Side-chain swaps in a minibinder for a bacterial DUF4188 protein

The starting design is a 66-residue minibinder whose three helices lie against a largely hydrophobic face of its target, a bacterial DUF4188 domain-containing protein.

Target sequence: MAKINKNRITSVADKDFVVFLIGMRINNWFAIHHWLPVFLAMGKMLPELYKNPDLGFKSYEMGFGRTIILIQYWENTDKLIAYAKAKDSEHLPAWKAFNKAAMKTSAVGIWHETYVIDKSKTENIYVNMPPFGFGKVGEIQPAQGKRNSAAQRLGE

Starting design: GERLRRRLRRAARVAERILRRAFREIRGDPELHRVLVDNLDRVLSHAAPRNPAAAAVYPVFRRVPQ

Here is the predicted structure of the unmutated complex.
């Protein structure tokens, strides 16, 4: 059972960062031999990232439903791209299996989106939440005073 | 029917083979074990009430040596 912070808080970034969304959609649940290996491959990449903080990976969240979403926080694009290139240029079965699977069948879909974030143009709020999302990356502050409203947190 | 039951049993056997191999390959990595087990449990527990194939796989996932 996850501990929640009952306060109204915000997480403040000290540097620009990257949000990387990557995921899969299980289009045909009966096609176990297609989607289960893809899901396992996607999960296998995460612990490598945690073990090596110099890779630039900060944290992730996973959303579940028909479409599975991994929300990843990265230090910068150079480190994300370097990781992606290492996966492509070396024998990295998990990453290759993930990308290859959707090219051969429509039983599983894959996708990703990359967003480079100016720290001055973000805001977040957490109330009665455990550590979550960017709340696991930035510096936790009370969401009051000059940080009370979304407009204030965005600098408006 | 019986055709669906056979399909679900086959799906369960495929799942078991894949999961046994995967967990064996990562057994020496406790953090990877925890991440994969937690994430797959969340997906299957969400899907099983809504999807017969997921419902067939979830018991296999729970009993495969981890």
């Amino acid at each position: 059972m996850a501990k929640i912070n009952k306060n109204r808080i915000t997480s403040v970034a000290d540097k620009d960062f990257v949000v990387f969304l990557i995921g899969m959609r299980i289009n045909n649940w009966f096609a176990i031999h297609h989607w289960l290996p893809v899901f396992l491959a996607m999960g296998k990449m995460l612990p490598e990232l945690y073990k090596n903080p110099d890779l630039g990976f900060k944290s992730y969240e996973m959303g579940f439903g028909r479409t599975i979403i991994l929300i990843q926080y990265w230090e910068n694009t150079d480190k994300l791209i370097a990781y992606a290139k290492a996966k492509d240029s070396e024998h990295l079965p998990a990453w290759k299996a993930f990308n290859k699977a959707a090219m051969k069948t429509s039983a599983v879909g894959i996708w990703h989106e990359t967003y480079v974030i100016d720290k001055s143009k973000t805001e977040n709020i957490y109330v009665n939440m455990p550590p979550f999302g960017f709340g696991k990356v930035g510096e936790i502050q009370p969401a009051q005073g000059k940080r009370n409203s979304a407009a204030q947190r965005l600098g408006e | 029917g019986e055709r669906l039951r056979r399909r679900l049993r086959r799906a369960a056997r495929v799942a078991e083979r894949i999961l046994r191999r995967a967990f064996r390959e990562i057994r020496g990595d406790p953090e990877l074990h925890r991440v994969l087990v937690d994430n797959l449990d969340r997906v299957l527990s969400h899907a099983a009430p809504r999807n017969p194939a997921a419902a067939a796989v979830y018991p296999v996932f729970r009993r495969v040596p981890q």

The binder's first helix runs over the target's Phe30, Ile32, His33, Leu36 and Pro37. Its second follows a target helix from Pro47 back to Phe39 and reaches the strand residues Met62, Phe64 and Ile68, while its third rests by the target's Trp29 and Phe30. Binder Glu25 and Asp29 form salt bridges with target Lys44 and Lys51.

Every structure and binding outcome here is a computer prediction, with nothing measured. Each variant makes swaps in the parent, meaning the best binder so far.

The first variant is Ile26→Leu + Leu32→His + Leu44→Pro. In the parent, Leu32 rests on the target's Lys44 and Pro47, while Ile26 and Leu44 only graze target Lys44 and Trp35, respectively. The variant is predicted to bind much worse, and it cannot be placed reliably on the target. Proline may disrupt the second helix, though any of the swaps could contribute.

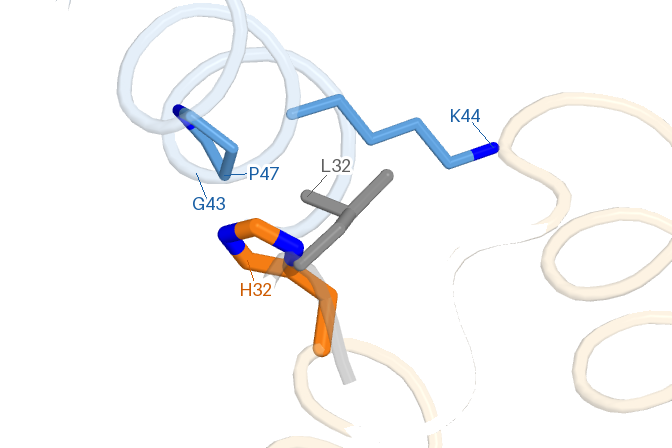
Leu32→His overlaid on the parent's pose near target Gly43, Lys44 and Pro47, with the old side chain gray, the new one orange and target residues blue. Each close-up shows one of several predicted models, with close polar atoms joined by dashes; the discussion ignores those that don't recur across predictions.

Next comes Glu31→Lys + Val43→Tyr + Val57→Ala. Val43, on the second helix, sits against the target's Phe39, Phe64 and Ile68; Val57 touches target Ile32, and Glu31 skims target Pro47. Predicted binding is far worse. Tyr43 adds target Ile26, Trp29 and a hydrogen bond to the Gly65 backbone, but Ala57 hardly reaches Ile32, Lys31 has no lasting partner, and binder Leu40 loses target Leu36. Extra contacts at one spot need not improve the whole interface.

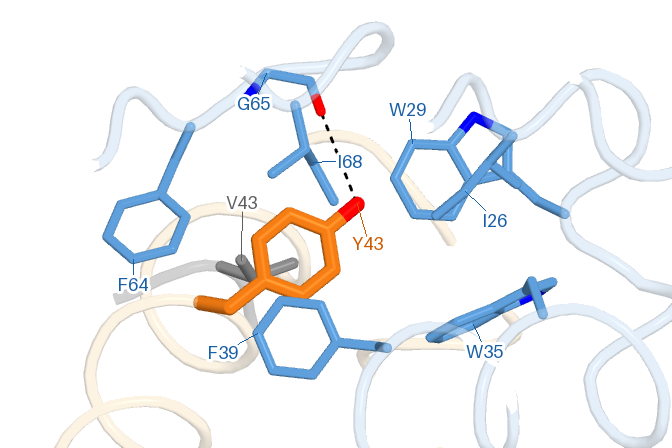
Val43→Tyr among target Ile26, Trp29, Phe39, Phe64, Gly65 and Ile68.

Val14→Thr + Ala53→Pro changes a first-helix valine lying on target Ile32 and His33, and a third-helix alanine lying on target Trp29 and Phe30. This pair is also expected to bind much worse, with no dependable binding position. Threonine adds polarity to a packed site and proline constrains the backbone, so either could be responsible.

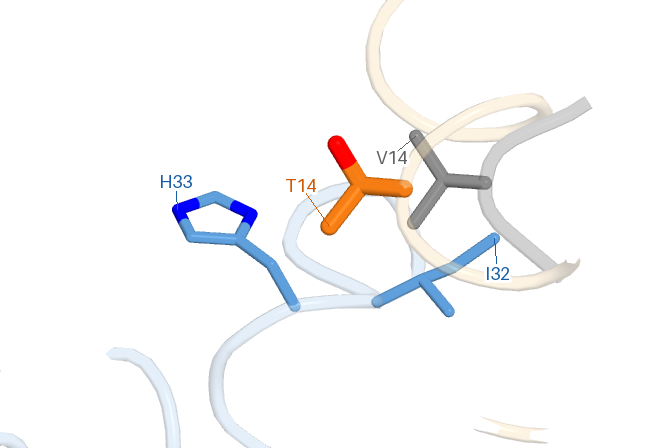
Val14→Thr beside target Ile32 and His33.

Val43→Ser alters only the valine that meets target Phe39, Phe64 and Ile68. The prediction is for worse binding. Serine keeps just the Phe39 contact, probably because it is too small and polar for this hydrophobic hollow.

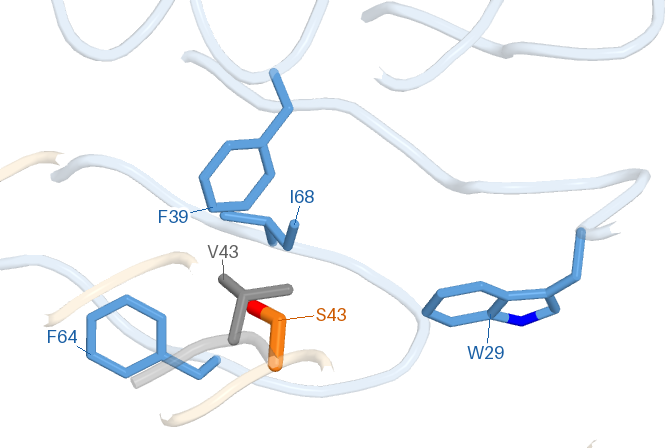
Val43→Ser with target Trp29, Phe39, Phe64 and Ile68.

In Leu19→Val + Leu40→Tyr, both original leucines touch the target's Leu36, and the second also touches its Phe39. The variant is predicted to bind worse. Val19 makes only faint contact, while Tyr40 lies on target Phe39, Leu40 and Gly43 and hydrogen-bonds to that leucine's backbone. The binder shifts, picking up target Tyr60 but loosening its first helix from target Phe30 and Ile32, perhaps to make room for the ring.

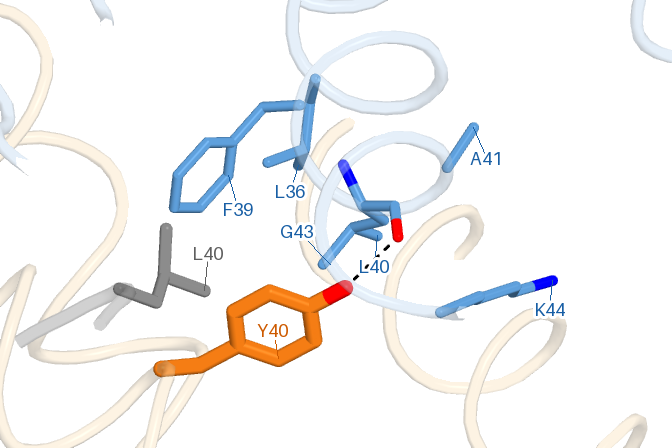
Binder Leu40→Tyr facing target Leu36, Phe39, Leu40 and Gly43.

Leu36→Glu replaces a second-helix side chain that lies across target Leu40, Gly43 and Lys44. Modelled binding becomes much worse, and no convincing complex emerges. The likely problem is the cost of burying a charge on a nonpolar patch, even with a lysine nearby.

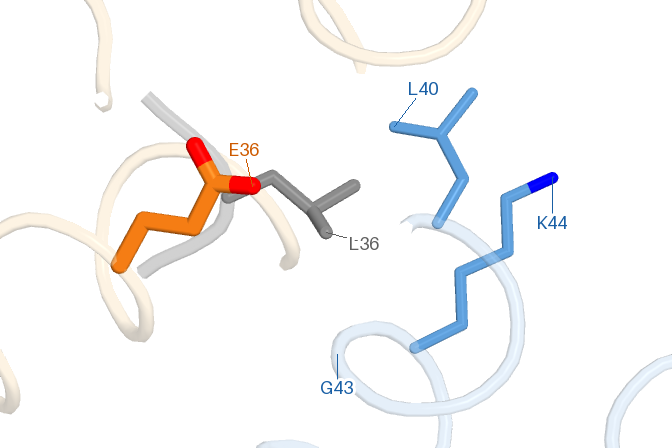
Binder Leu36→Glu overlaid on the parent's pose by target Leu40, Gly43 and Lys44.

Leu4→Ser + Ala11→Val + Val14→Ile reworks the first helix, where Leu4 meets target Phe30, Ala11 meets target Ile32, and Val14 meets target Ile32 and His33. Predicted binding is about the same, so the parent stays. Ser4 lets go of Phe30, Val11 moves onto it, and Ile14 keeps the valine's partners. One contact may simply stand in for another.

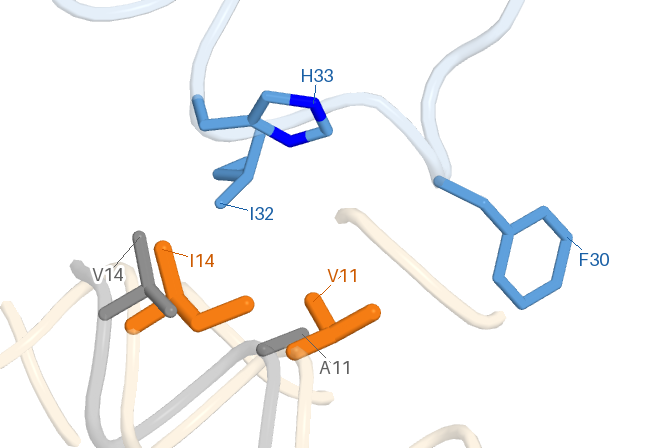
Val14→Ile and Ala11→Val near target Phe30, Ile32 and His33.

Ala47→Tyr sits toward the end of the second helix, where alanine touches only target Trp29. This variant is predicted to bind better and becomes the parent. Tyrosine keeps Trp29, reaches target Phe64 and Ile68, and hydrogen-bonds to the target's Gly65 backbone. It seems to fill space that alanine left open, outweighing a lost contact between binder Leu36 and target Leu40.

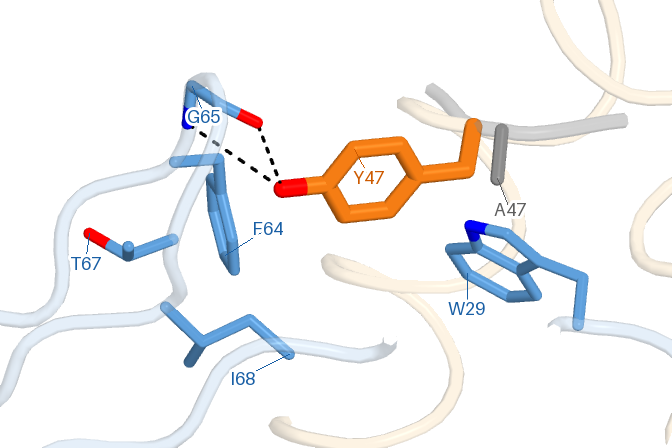
Ala47→Tyr with target Trp29, Phe64, Gly65 and Ile68.

The next variant is Ala22→Phe + Leu36→Met + Asn39→Leu. In the parent, Ala22 scarcely reaches target Leu40, Leu36 lies on target Gly43 and Lys44, and Asn39 touches target Met62. Computed binding is better, and all three swaps carry forward. Phe22 covers target Leu40 and Lys44, Met36 adds that same leucine to its position's contacts, and Leu39 spans target Phe39, Gly43 and Met62, although binder Val35 loses target Leu46. Fuller hydrophobic cover of the target helix is a plausible cause, but no single swap can take the credit.

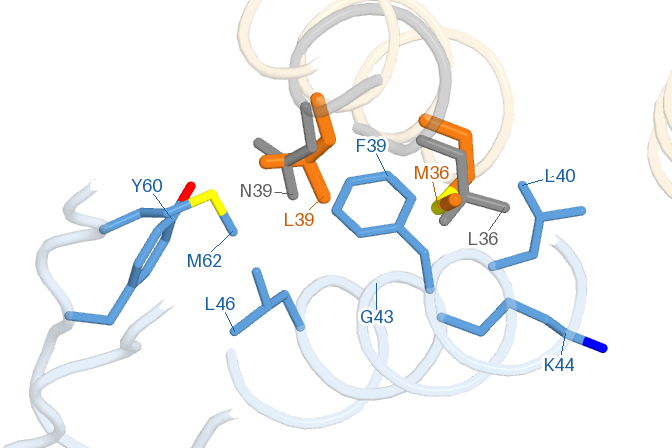
Binder Asn39→Leu and Leu36→Met against target Phe39, Leu40, Gly43, Lys44 and Met62.

Ala53→Pro now appears alone, replacing the alanine on target Trp29 and Phe30. It is predicted to bind far worse. Proline makes no consistent target contact, and binder Met36 loses target Lys44, though Ile18 gains target His33. Proline's rigid backbone may distort the third helix, which could also help explain the earlier variant containing it.

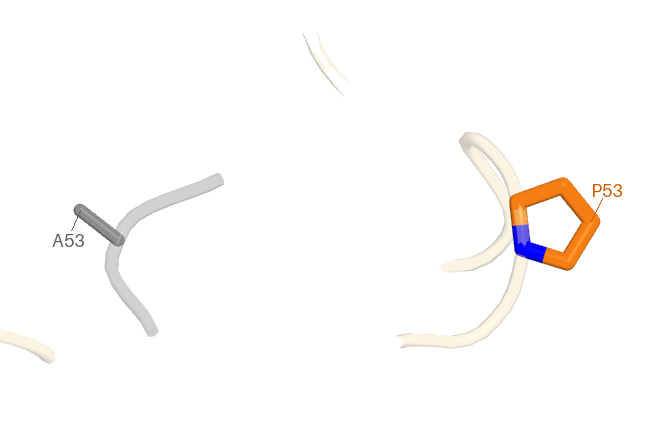
Ala53→Pro with the parent overlaid on the variant's pose and no target residue near enough to draw.

Tyr47→Trp exchanges the ring that fits among target Trp29, Phe64, Gly65 and Ile68. Binding comes out worse in the prediction. Tryptophan retains Trp29 and the hydrogen bond to Gly65 but gives up Phe64 and Ile68, and binder Met36 and Leu39 lose some packing too. The ring's shape apparently matters, beyond its ability to hydrogen-bond.

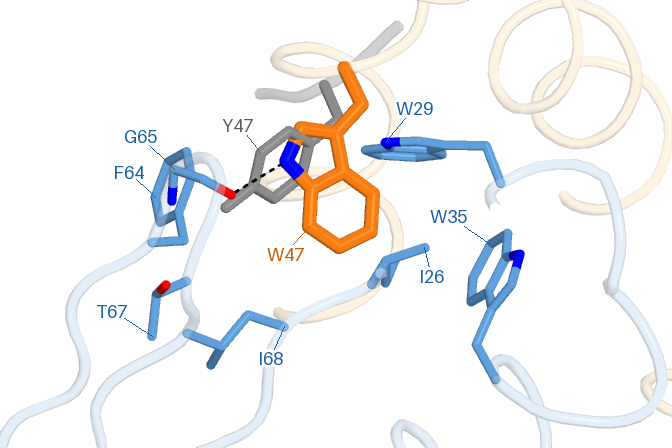
Tyr47→Trp near target Trp29, Phe64, Gly65 and Ile68.

Phe22→Trp + Val35→Asn + Leu40→Val changes residues facing the target helix. Phe22 covers target Leu40 and Lys44, Val35 touches target Pro47, and binder Leu40 meets target Phe39 and Leu40. The result is worse predicted binding. Asn35 still touches Pro47, but Trp22 loses Lys44 and Val40 holds only Phe39, suggesting that packing along the helix has thinned.

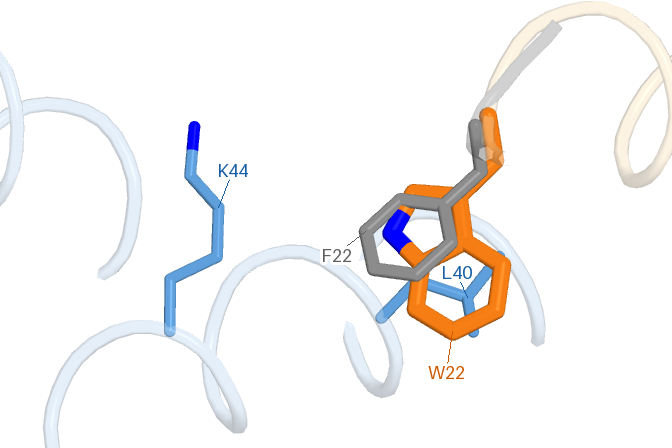
Phe22→Trp beside target Leu40 and Lys44.

In Ile18→Val + Leu44→Ile, the old isoleucine bridges target Ile32, Leu36 and Pro37, while the old leucine brushes target Trp35. The variant is expected to bind worse. Val18 no longer reaches Ile32, Ile44 has no stable contact, and binder Met36 slips off target Lys44. The shorter reach at position 18 may matter, as may isoleucine's lower helix preference at 44.

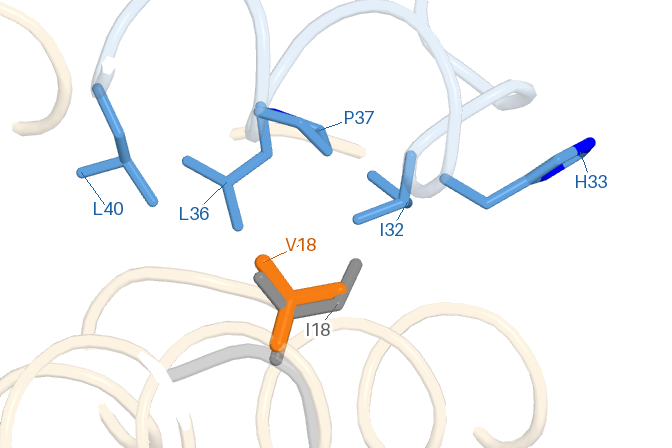
Ile18→Val with target Ile32, His33, Leu36 and Pro37.

Ala11→Gly + Leu39→Arg + Leu44→Glu replaces the alanine on target Ile32, the leucine on target Phe39, Gly43 and Met62, and the leucine just within reach of target Trp35. Predicted binding is much worse, leaving the binder's placement uncertain. Arginine would put a charge on a hydrophobic patch and glycine could loosen the first helix, but the effects cannot be separated.

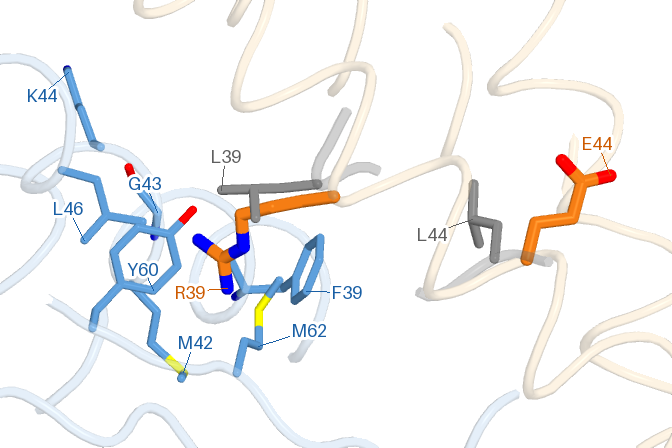
Binder Leu39→Arg and Leu44→Glu with target Phe39, Gly43, Leu46, Tyr60 and Met62.

Phe22→Ala + Met36→Gln + Tyr47→Ala changes two side chains over target Leu40 and Lys44, plus the tyrosine by target Trp29, Phe64, Gly65 and Ile68. The combination is predicted to bind worse. Ala22 only grazes the target's Leu40, and Ala47 keeps just Trp29. Gln36 hydrogen-bonds to the backbone of target Leu40 but loses Lys44. That bond seems insufficient to make up for the missing rings.

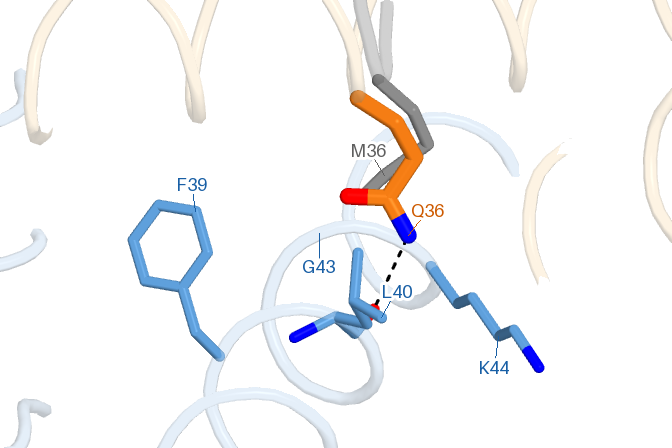
Met36→Gln against target Phe39, Leu40, Gly43 and Lys44.

Next is Ala15→Ser + Leu39→Phe + Val43→Leu. Ala15 lightly touches target Ile32 and Leu36, Leu39 sits on target Phe39, Gly43 and Met62, and Val43 now meets target Phe39 and Phe64. Modelled binding is essentially unchanged, and the parent is kept. Ser15 stays peripheral, the new phenylalanine adds target Leu46 and Tyr60, and Leu43 gains target Ile68 as binder Tyr47 loses it. Gains and losses may cancel.

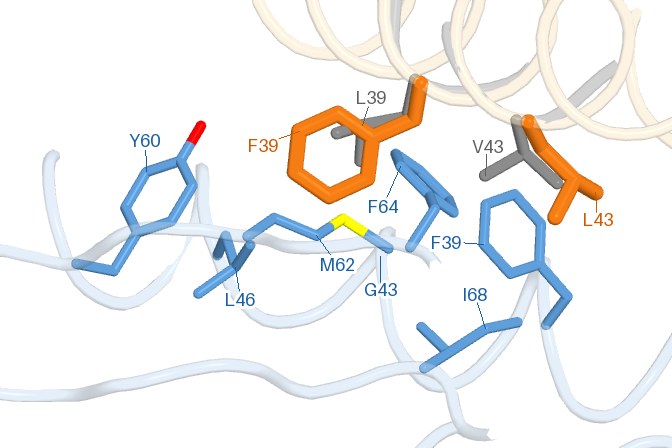
Binder Leu39→Phe and Val43→Leu among target Phe39, Leu46, Tyr60, Met62, Phe64 and Ile68.

Ala11→Pro + Ala15→Gly + Leu39→Phe alters the same leucine, along with the alanine resting on target Ile32 and the one skimming target Ile32 and Leu36. This time predicted binding is worse. The phenylalanine adds target Met42, and Pro11 and Gly15 keep their predecessors' contacts, but binder Val14 and Ile18 both leave target Ile32. Proline and glycine probably unsettle the first helix, despite some new contacts elsewhere.

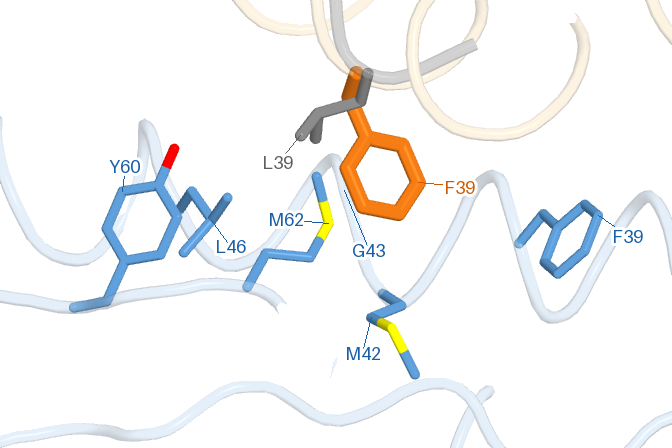
Binder Leu39→Phe with target Phe39, Met42, Gly43 and Met62.

Leu32→Ala + Val43→Met replaces the leucine on target Lys44 and Pro47 and the valine on target Phe39 and Phe64. The variant is predicted to bind better, and both swaps are kept. Met43 retains the valine's partners and extends to target Trp29, Trp35 and Ile68. Ala32 touches only Pro47, while binder Ile26 settles onto target Lys44 and Leu19 onto target Leu40. Flexible methionine may fill the aromatic hollow more completely, although neither swap was tried alone.

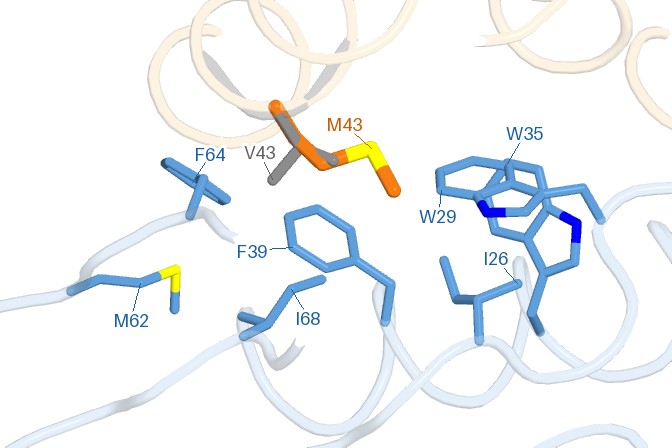
Val43→Met among target Trp29, Trp35, Phe39, Phe64 and Ile68.

That variant is the best overall, carrying Ala22→Phe + Leu32→Ala + Leu36→Met + Asn39→Leu + Val43→Met + Ala47→Tyr. It is predicted to bind far better than the starting design, with a confidently modelled interface.

Final design: GERLRRRLRRAARVAERILRRFFREIRGDPEAHRVMVDLLDRMLSHYAPRNPAAAAVYPVFRRVPQ

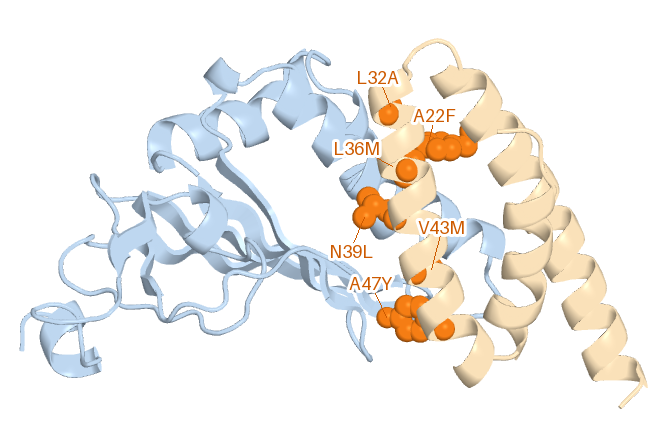
The whole final complex, with the target pale blue, the binder pale orange and side chains that differ from the start as orange spheres.

For this target, the predictions favor a continuous hydrophobic stripe along the binder's second helix. The clearest preference is at binder position 47, where tyrosine outperforms both alanine and tryptophan, packing on target Trp29, Phe64 and Ile68 while hydrogen-bonding to the Gly65 backbone. Position 43 appears to suit a flexible nonpolar side chain such as methionine. Phe22, Met36 and Leu39 are favored as a group, joining binder Leu40 over the target helix from Phe39 to Lys44, while binder position 32 can be small. On the flanks, the predictions support keeping Ile18 against target Ile32, Leu36 and Pro37, and Ala53 against target Trp29 and Phe30.

They disfavor a negative charge at binder position 36, a small polar residue at 43 and proline at 53. Combined swaps also suggest avoiding a charge at 39, tyrosine at 40 or 43, and proline or glycine within the helices. A new hydrogen bond seems worthwhile only when the hydrophobic packing across the interface is largely preserved.